Reshaping a minibinder against a polynucleotide kinase

An arginine stood out from a helix of the target, a polynucleotide kinase from Verrucomicrobiota, offering a binder a charged tip to pair with, a carbon stem to lean on and a backbone available for hydrogen bonding. A helical minibinder of 84 residues was modelled against this helix and the nearby loops. All structures and effects on binding here came from computer prediction, so they are plausible estimates rather than measurements.

The target sequence: MLSKISKSNDKKMDQESLNKTWFIDIDGTIVKTRNNEQLDEAINSMGEKSYMSEVPIEKSINFIRSIPTSDTIVLTTARDSRHEDHTLKMLKHFRIRYDRILFDLRSGARVLINDIKPVGIAGNTEPLKMAYAINVRRNEGINMSNIIL

The starting binder: NIEEEFGKFFEKFLKEFKGNLKYYLRKYGDEDEEEYEEFAKDFKKLLKSQMKEFKEEYPDEELDDEKWIEEFEKYIEKVFEELR

Predicted complex (target, then binder):
């Protein structure tokens, strides 16, 4: 009577088959947190090598490296755009992959608003959630087990 | 069964290693061969970290670390030759 539901096992493939866009914070998430004043002080004392004083969070960098290269990575930061050169040098130095970076965000919450993808002729038989929010502990890194999509 | 599950991860791992290296080279250029070796070192760390996680998830099974590391090292050589 309660026979196996063979076709329903394939319904998750639409969500998993779509390339994703990852919005990933910088300070406290992929490197140990610094505010704009601390960045100013590092630049003033160390000059063009100030980026070397940053402390990467290895777990988070490894997470980024495991993101499929077909996905898009957008780094987001409250760092002032005057710190762009320092930040880009840091990202290159630690070989951190990204496609875009957004400076000058406000220090408050990052709120993502997106519609739900409705049931469609293209194969999804259930509405698809298209906005996710994941909070990590400051300076502790991104844990793969906490990424629930 | 740990070997079979790690094998599935490993296929993705190799694909992402090559993709990340190609991304890095496209973004910053390919004039610095020392960056190839640093990049491979970064990914070896990631591989070893993942081995540890698999062992913790399958505590009663054994994973042949030396085999998987050797296979990755062969693949690095192949990719370096292909991209030069």
């Amino acid at each position: 009577m309660l026979s196996k539901i063979s076709k329903s096992n394939d319904k998750k493939m639409d969500q998993e088959s779509l390339n994703k866009t990852w919005f990933i914070d910088i300070d406290g998430t992929i490197v140990k947190t610094r505010n704009n004043e601390q960045l100013d002080e590092a630049i003033n004392s160390m000059g063009e090598k100030s980026y070397m004083s940053e402390v990467p969070i290895e777990k988070s960098i490894n997470f980024i490296r495991s993101i499929p290269t077909s996905d898009t990575i957008v780094l987001t930061t409250a760092r002032d755009s005057r710190h762009e050169d320092h930040t880009l040098k840091m990202l290159k130095h630690f070989r951190i992959r990204y496609d875009r970076i957004l400076f000058d965000l406000r220090s408050g919450a990052r709120v993502l608003i997106n519609d739900i993808k409705p049931v469609g002729i293209a194969g999804n038989t259930e509405p698809l959630k298209m906005a996710y929010a994941i909070n990590v502990r400051r300076n502790e890194g991104i844990n793969m087990s906490n990424i629930i999509l | 069964n740990i070997e079979e599950e790690f094998g599935k991860f490993f296929e993705k791992f190799l694909k992402e290693f090559k993709g990340n290296l190609k991304y890095y080279l496209r973004k910053y250029g390919d004039e610095d061969e020392e960056e190839y070796e640093e990049f491979a070192k970064d990914f070896k760390k990631l591989l070893k970290s993942q081995m540890k996680e698999f062992k913790e998830e399958y505590p009663d099974e054994e994973l042949d670390d030396e085999k998987w590391i050797e296979e990755f090292e062969k693949y690095i050589e192949k990719v370096f030759e292909e991209l030069r």

That arginine was the target's Arg65, with Arg95 and Arg97 in a neighbouring loop. The binder faced them with its first and second helices. Each trial made one or more mutations in the parent, meaning the best design so far.

Trial 1 made Asp42Asn/Lys45Arg in the binder's second helix. Asp42 had rested on the target's Arg65 and formed salt bridges with it and Arg95, while Lys45 only grazed Glu58. The variant came out behind in the prediction and could not be placed reliably on the target. Asparagine has nearly the shape of aspartate but no charge, so losing the salt bridges was a likely cause, although the mutations were not separated.

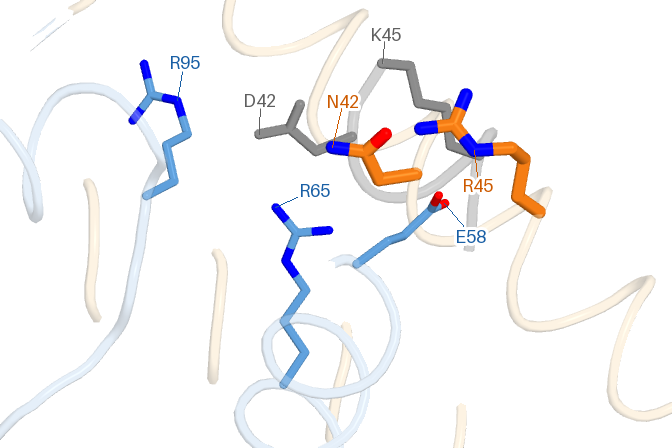
Asp42Asn/Lys45Arg with the target's Glu58, Arg65 and Arg95, showing old side chains in gray, new ones in orange and target residues in blue. Here and below, any dashes link polar atoms that lie close in one sampled model; the text counts only contacts that most of the models share.

Trial 2 moved to the first helix with Asn20Asp. Asn20 had hydrogen-bonded to the backbone of the target's Arg65 and to Arg97, against which it also lay. This design fell far behind, with no dependable bound structure. An acid among arginines might seem attractive, but aspartate lacks the amide group that lets asparagine donate a hydrogen bond to a backbone carbonyl, and that may have mattered.

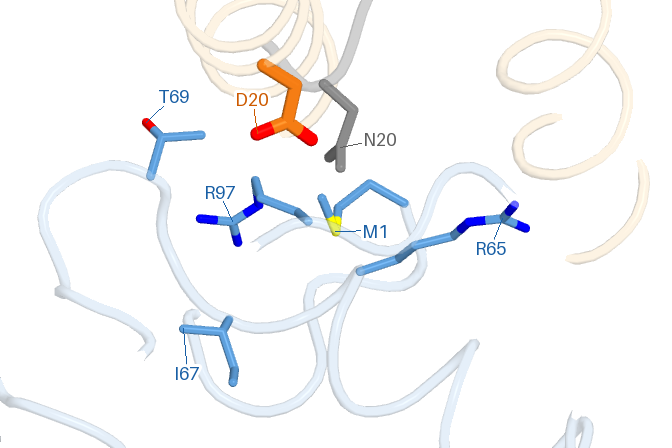
Asn20Asp near the target's Arg65, Ile67, Thr69 and Arg97.

In trial 3, Asp42Trp/Phe43Gln replaced both the acid that bridged the target's Arg65 and Arg95 and the ring that leaned on Arg65. The prediction put the pair far behind the parent and left its position uncertain. Removing charge pairing and aromatic packing together probably left Arg65 poorly matched.

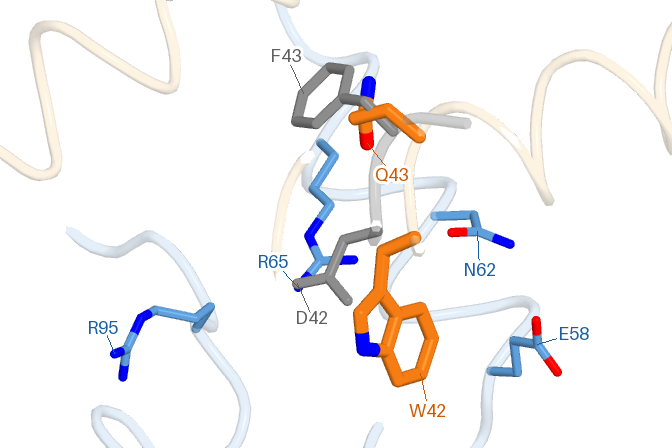
Asp42Trp/Phe43Gln with the target's Glu58, Asn62, Arg65 and Arg95.

Trial 4, Tyr24Gly/Tyr28Phe, changed first-helix tyrosines that had touched the target's Arg95 and Lys92, respectively. It came out far behind, and no trustworthy contacts could be read. Glycine removes the whole side chain and tends to loosen a helix, making it a natural suspect, but the hydroxyl lost at position 28 could also have contributed.

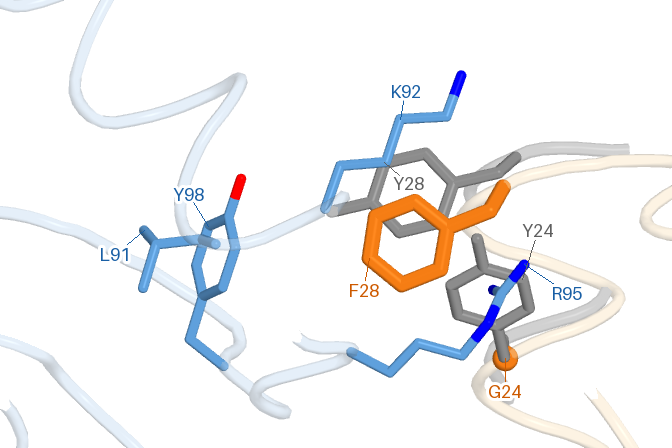
Tyr24Gly/Tyr28Phe beside the target's Leu91, Lys92, Arg95 and Tyr98.

Trial 5 was Glu16Phe, at a first-helix glutamate that lay against the target's Pro68 and hydrogen-bonded to the backbone of Thr69. The result was about level with the parent, which was retained. The new ring met Ser66, and the binder shifted. Its Phe9 and Leu46 reached the target's Leu2 and its Lys12 paired with Asp10, while its Asn20 lost the hydrogen bond to Arg97. Gains and losses apparently cancelled.

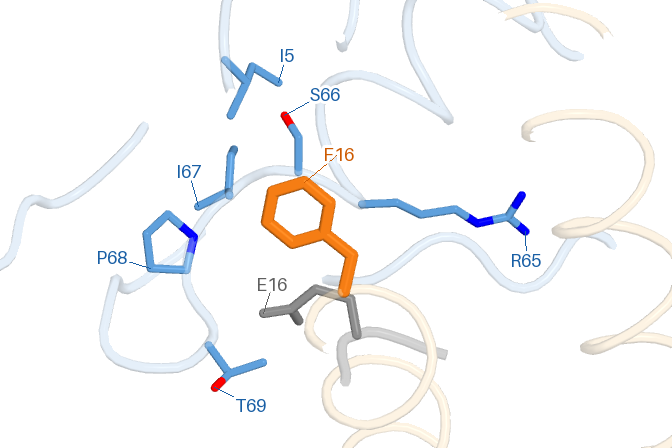
Glu16Phe with target residues including Ser66, Pro68 and Thr69.

Trial 6 made Asn20Trp, putting a large ring in place of the amide that bonded to the target's Arg65 backbone and Arg97. The prediction was roughly unchanged, and the mutation was not kept. Tryptophan spread across Ile64, Arg65, Thr69 and Arg97. As the binder moved, its Phe9 met the target's Leu2, and its Glu16 and Gln50 gained hydrogen bonds to Thr69 and Ser3. These additions may have paid for the lost amide bonds.

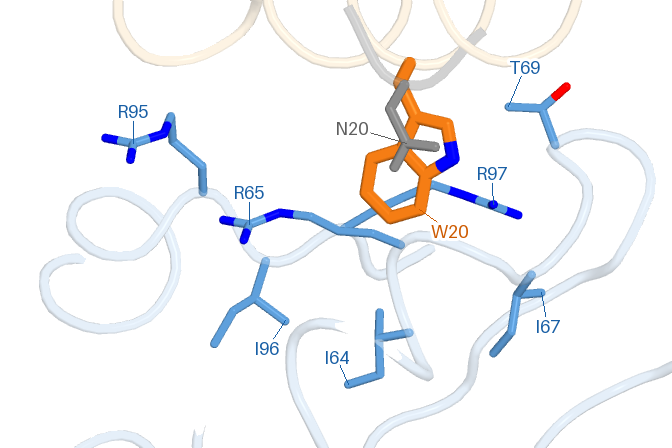
Asn20Trp among target residues including Ile64, Arg65, Thr69 and Arg97.

Trial 7 exchanged the same hydrogen-bonding amide for a flexible, nonpolar chain with Asn20Met. It landed far behind, without a convincing placement. Methionine presumably supplied neither the hydrogen bonds of asparagine nor the broad, rigid surface of tryptophan.

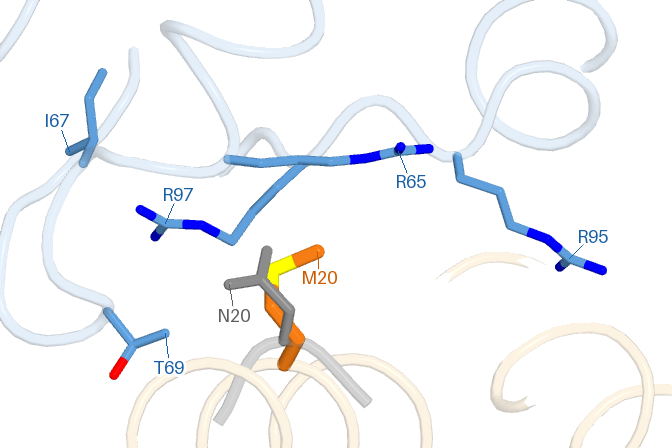
Asn20Met with the target's Arg65, Ile67, Thr69, Arg95 and Arg97.

In trial 8, Glu35Ser shortened a second-helix residue that had no consistent contact with the target. It came out about even and was set aside. Serine found no lasting partner either, and although the binder shifted to bring its Phe9 against the target's Leu2, no clear advantage followed.

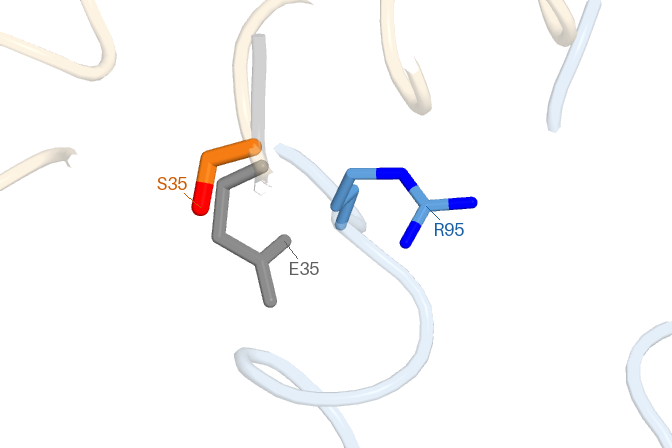
Glu35Ser and the target's Arg95.

Trial 9, Lys78Glu, reversed a charge on the binder's third helix, away from the interface. The prediction hardly moved, and the parent stayed. Glutamate also made no steady contact, probably because it sat too far from the target's arginines.

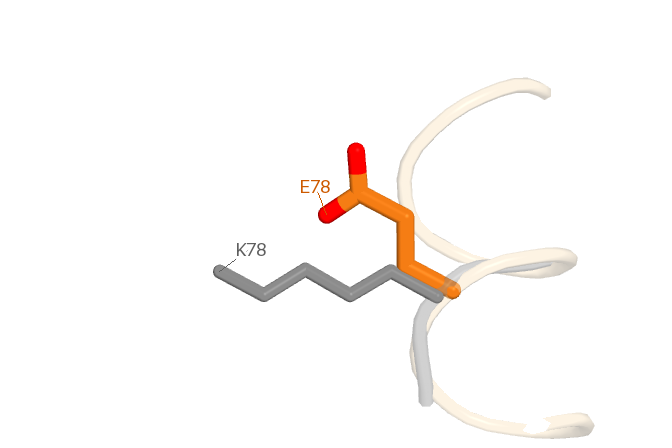
Lys78Glu, with no target residue near enough to be drawn.

Trial 10 made Glu38Asp, shortening a second-helix acid that formed a salt bridge with the target's Arg95. The variant finished about level and was not carried forward. Aspartate only brushed Arg95, suggesting that this bridge was dispensable, perhaps because the binder's Asp42 paired with the same arginine.

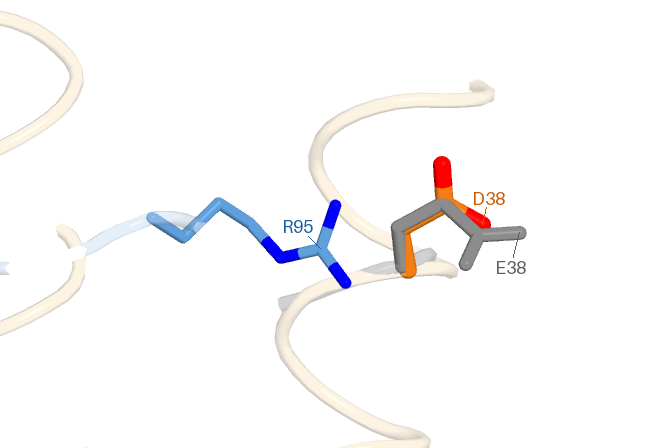
Glu38Asp beside the target's Arg95.

Trial 11, Tyr24Phe, removed the hydroxyl from the ring resting on the target's Arg95. It came out ahead in the prediction and became the parent. The binder settled differently, with Phe24 lying along Arg95, Ile96 and Arg97. A plain ring probably suited the isoleucine and the arginines' carbon stems because it could tuck in without burying a polar group.

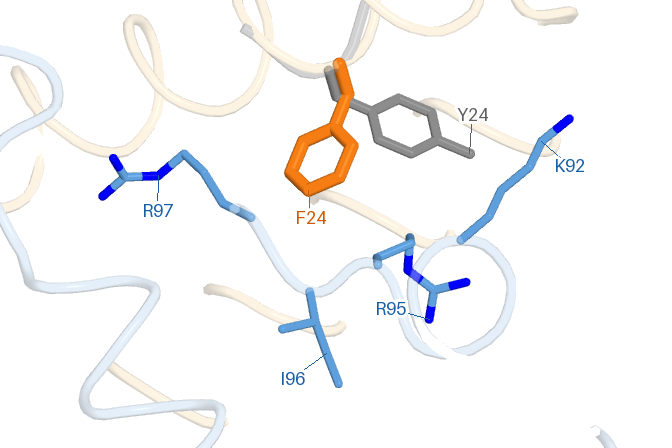
Tyr24Phe with the target's Lys92, Arg95, Ile96 and Arg97.

Trial 12 repeated Asn20Asp with Phe24 in place, where Asn20 still bonded to the target's Arg65 backbone and Arg97. Again the design trailed far behind, its placement unresolved. The cost of swapping that amide for an acid apparently did not depend on which of the two rings sat at position 24.

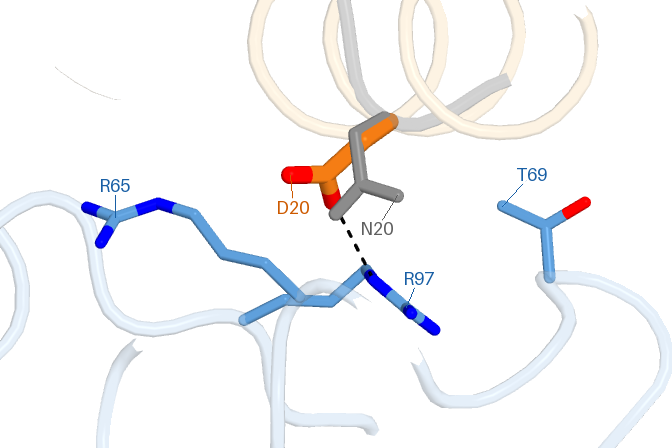
Asn20Asp alongside the target's Arg65, Thr69 and Arg97.

Trial 13 combined Asn20Phe/Tyr23Trp. Besides the amide bonded to Arg65 and Arg97, this replaced a tyrosine that lay on the target's Arg97 and Tyr98 and hydrogen-bonded to the Tyr98 backbone. The pair came out behind. Phe20 touched both arginines without hydrogen bonds, while Trp23 kept the tyrosine's contacts and added Ile96. The binder shifted, however, and its Phe24 left Arg95, Ile96 and Arg97 for Lys92. That displacement and the lost amide bonds were plausible costs, though neither mutation could be blamed alone.

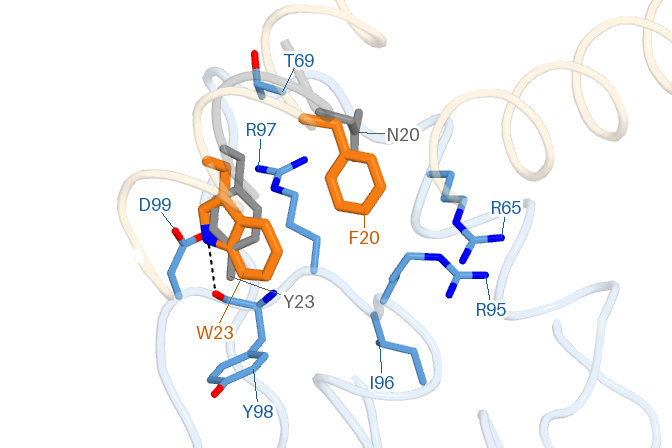
Asn20Phe/Tyr23Trp with target residues including Arg65, Ile96, Arg97 and Tyr98.

In trial 14, Phe24Pro/Lys27Arg changed the ring lying along the target's Arg95 to Arg97 and a lysine that touched Tyr98. The prediction placed it far behind and gave no reliable complex. Proline likely disrupted the first helix as well as removing the aromatic surface, while the effect of Arg27 remained unknown.

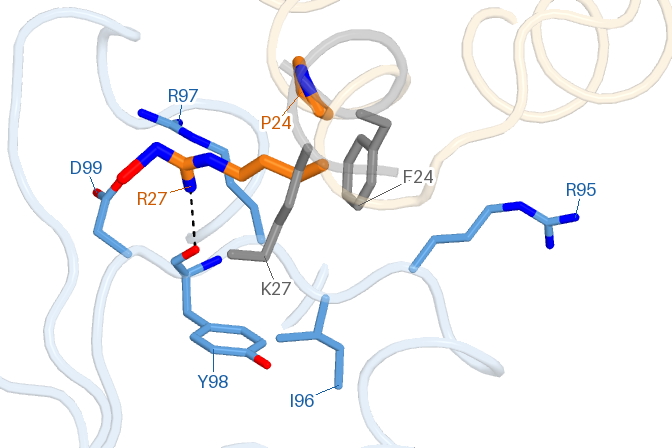
Phe24Pro/Lys27Arg beside the target's Arg95 through Asp99.

Trial 15 made Leu46Phe in the second helix, where leucine had contacted the target's Asn62. This variant moved ahead, and Phe46 joined Phe24 in the parent. The ring kept Asn62 and also reached Arg65, Ser66 and Met144. A larger, flatter side chain seemed to cover more of the target's helix than leucine could.

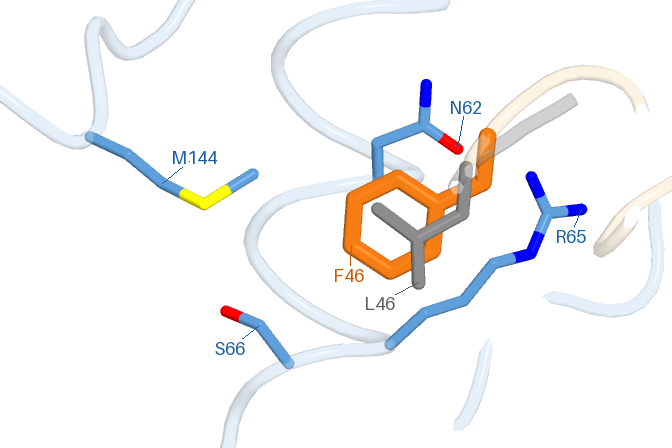
Leu46Phe with the target's Asn62, Arg65, Ser66 and Met144.

Trial 16, Tyr23Trp/Phe43Trp, enlarged a ring on each contacting helix. Tyr23 had lain against the target's Arg97 and Tyr98, bonding to the latter's backbone, and Phe43 had leaned on Arg65. The pair came out ahead, and both mutations were kept. Trp23 preserved the packing but hydrogen-bonded to Asp99 instead, and Trp43 stayed on Arg65. Meanwhile the binder's Phe46 lost Ser66 and Met144, and its Asp42 kept the salt bridge to Arg65 but no longer pressed against it. Broad indole rings often sit well against arginine, which may explain the gain, but neither tryptophan was tested alone.

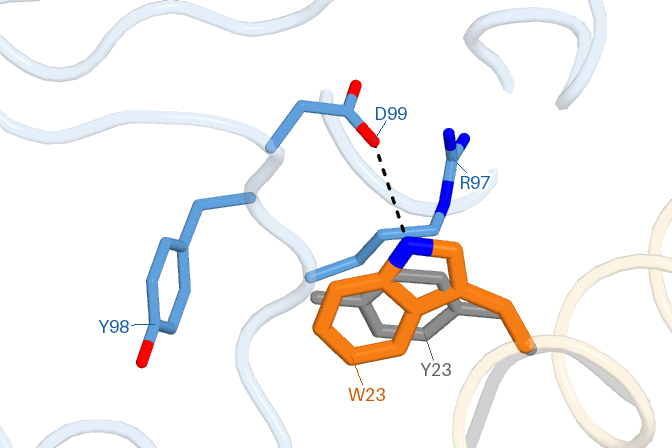
Tyr23Trp with the target's Arg97, Tyr98 and Asp99.

Trial 17 made Tyr28Phe by itself, taking the hydroxyl off the ring that touched the target's Lys92. It fell behind in the prediction, so tyrosine stayed. Phe28 still met Lys92, but the binder's Phe24 lost Ile96 and Arg97, and its Trp23 switched its hydrogen bond from Asp99 to the Tyr98 backbone. The cost may have lain in those neighbouring changes, although the contacts did not explain how the hydroxyl prevented them.

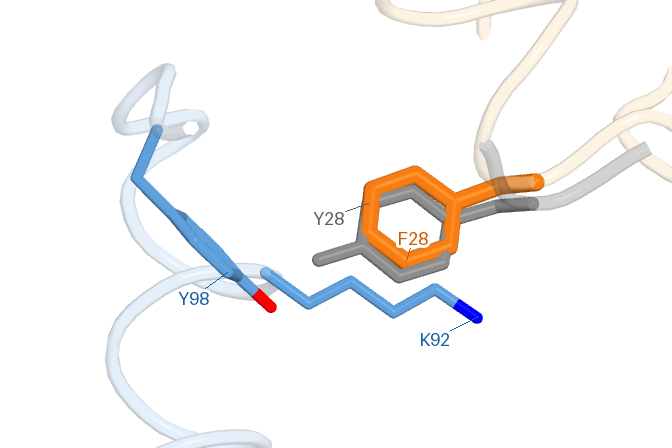
Tyr28Phe near the target's Lys92 and Tyr98.

The best design overall was that of trial 16, carrying Tyr23Trp/Tyr24Phe/Phe43Trp/Leu46Phe. It came out far ahead of the starting binder, with a confidently predicted interface.

Its sequence: NIEEEFGKFFEKFLKEFKGNLKWFLRKYGDEDEEEYEEFAKDWKKFLKSQMKEFKEEYPDEELDDEKWIEEFEKYIEKVFEELR

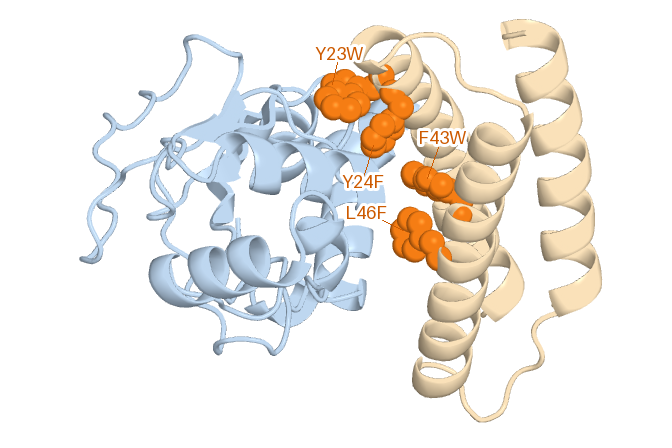
The whole final complex, with the target in pale blue, the binder in pale orange and the side chains that differ from the start as orange spheres.

Taken together, the predictions favored a binder that laid aromatic rings against the target's arginines while keeping its polar anchors. On the first helix, that meant phenylalanine at 24 along Arg95 to Arg97 and tyrosine at 28 against Lys92. On the second, it meant phenylalanine at 46 over Asn62 and Arg65. Tryptophans at 23 and 43, facing Arg97 and Arg65, were favored as a pair. Asparagine at 20 linked the Arg65 backbone to Arg97, and of its replacements only tryptophan kept pace. An acid at 42, between Arg65 and Arg95, also looked worth keeping, though it was only changed alongside other residues.

Around that core, the final model paired the binder's Glu35 with Arg95 and its Lys45 with Glu58, while its Lys12 and Glu16 bonded to the target's backbone. Binder positions 16, 35, 38 and 78 had tolerated the mutations tried in the starting design. The predictions argued against aspartate or methionine at 20 and phenylalanine at 28, and, on the weaker evidence of paired mutations, against glycine or proline at 24 and against giving up the charge at 42 or the ring at 43.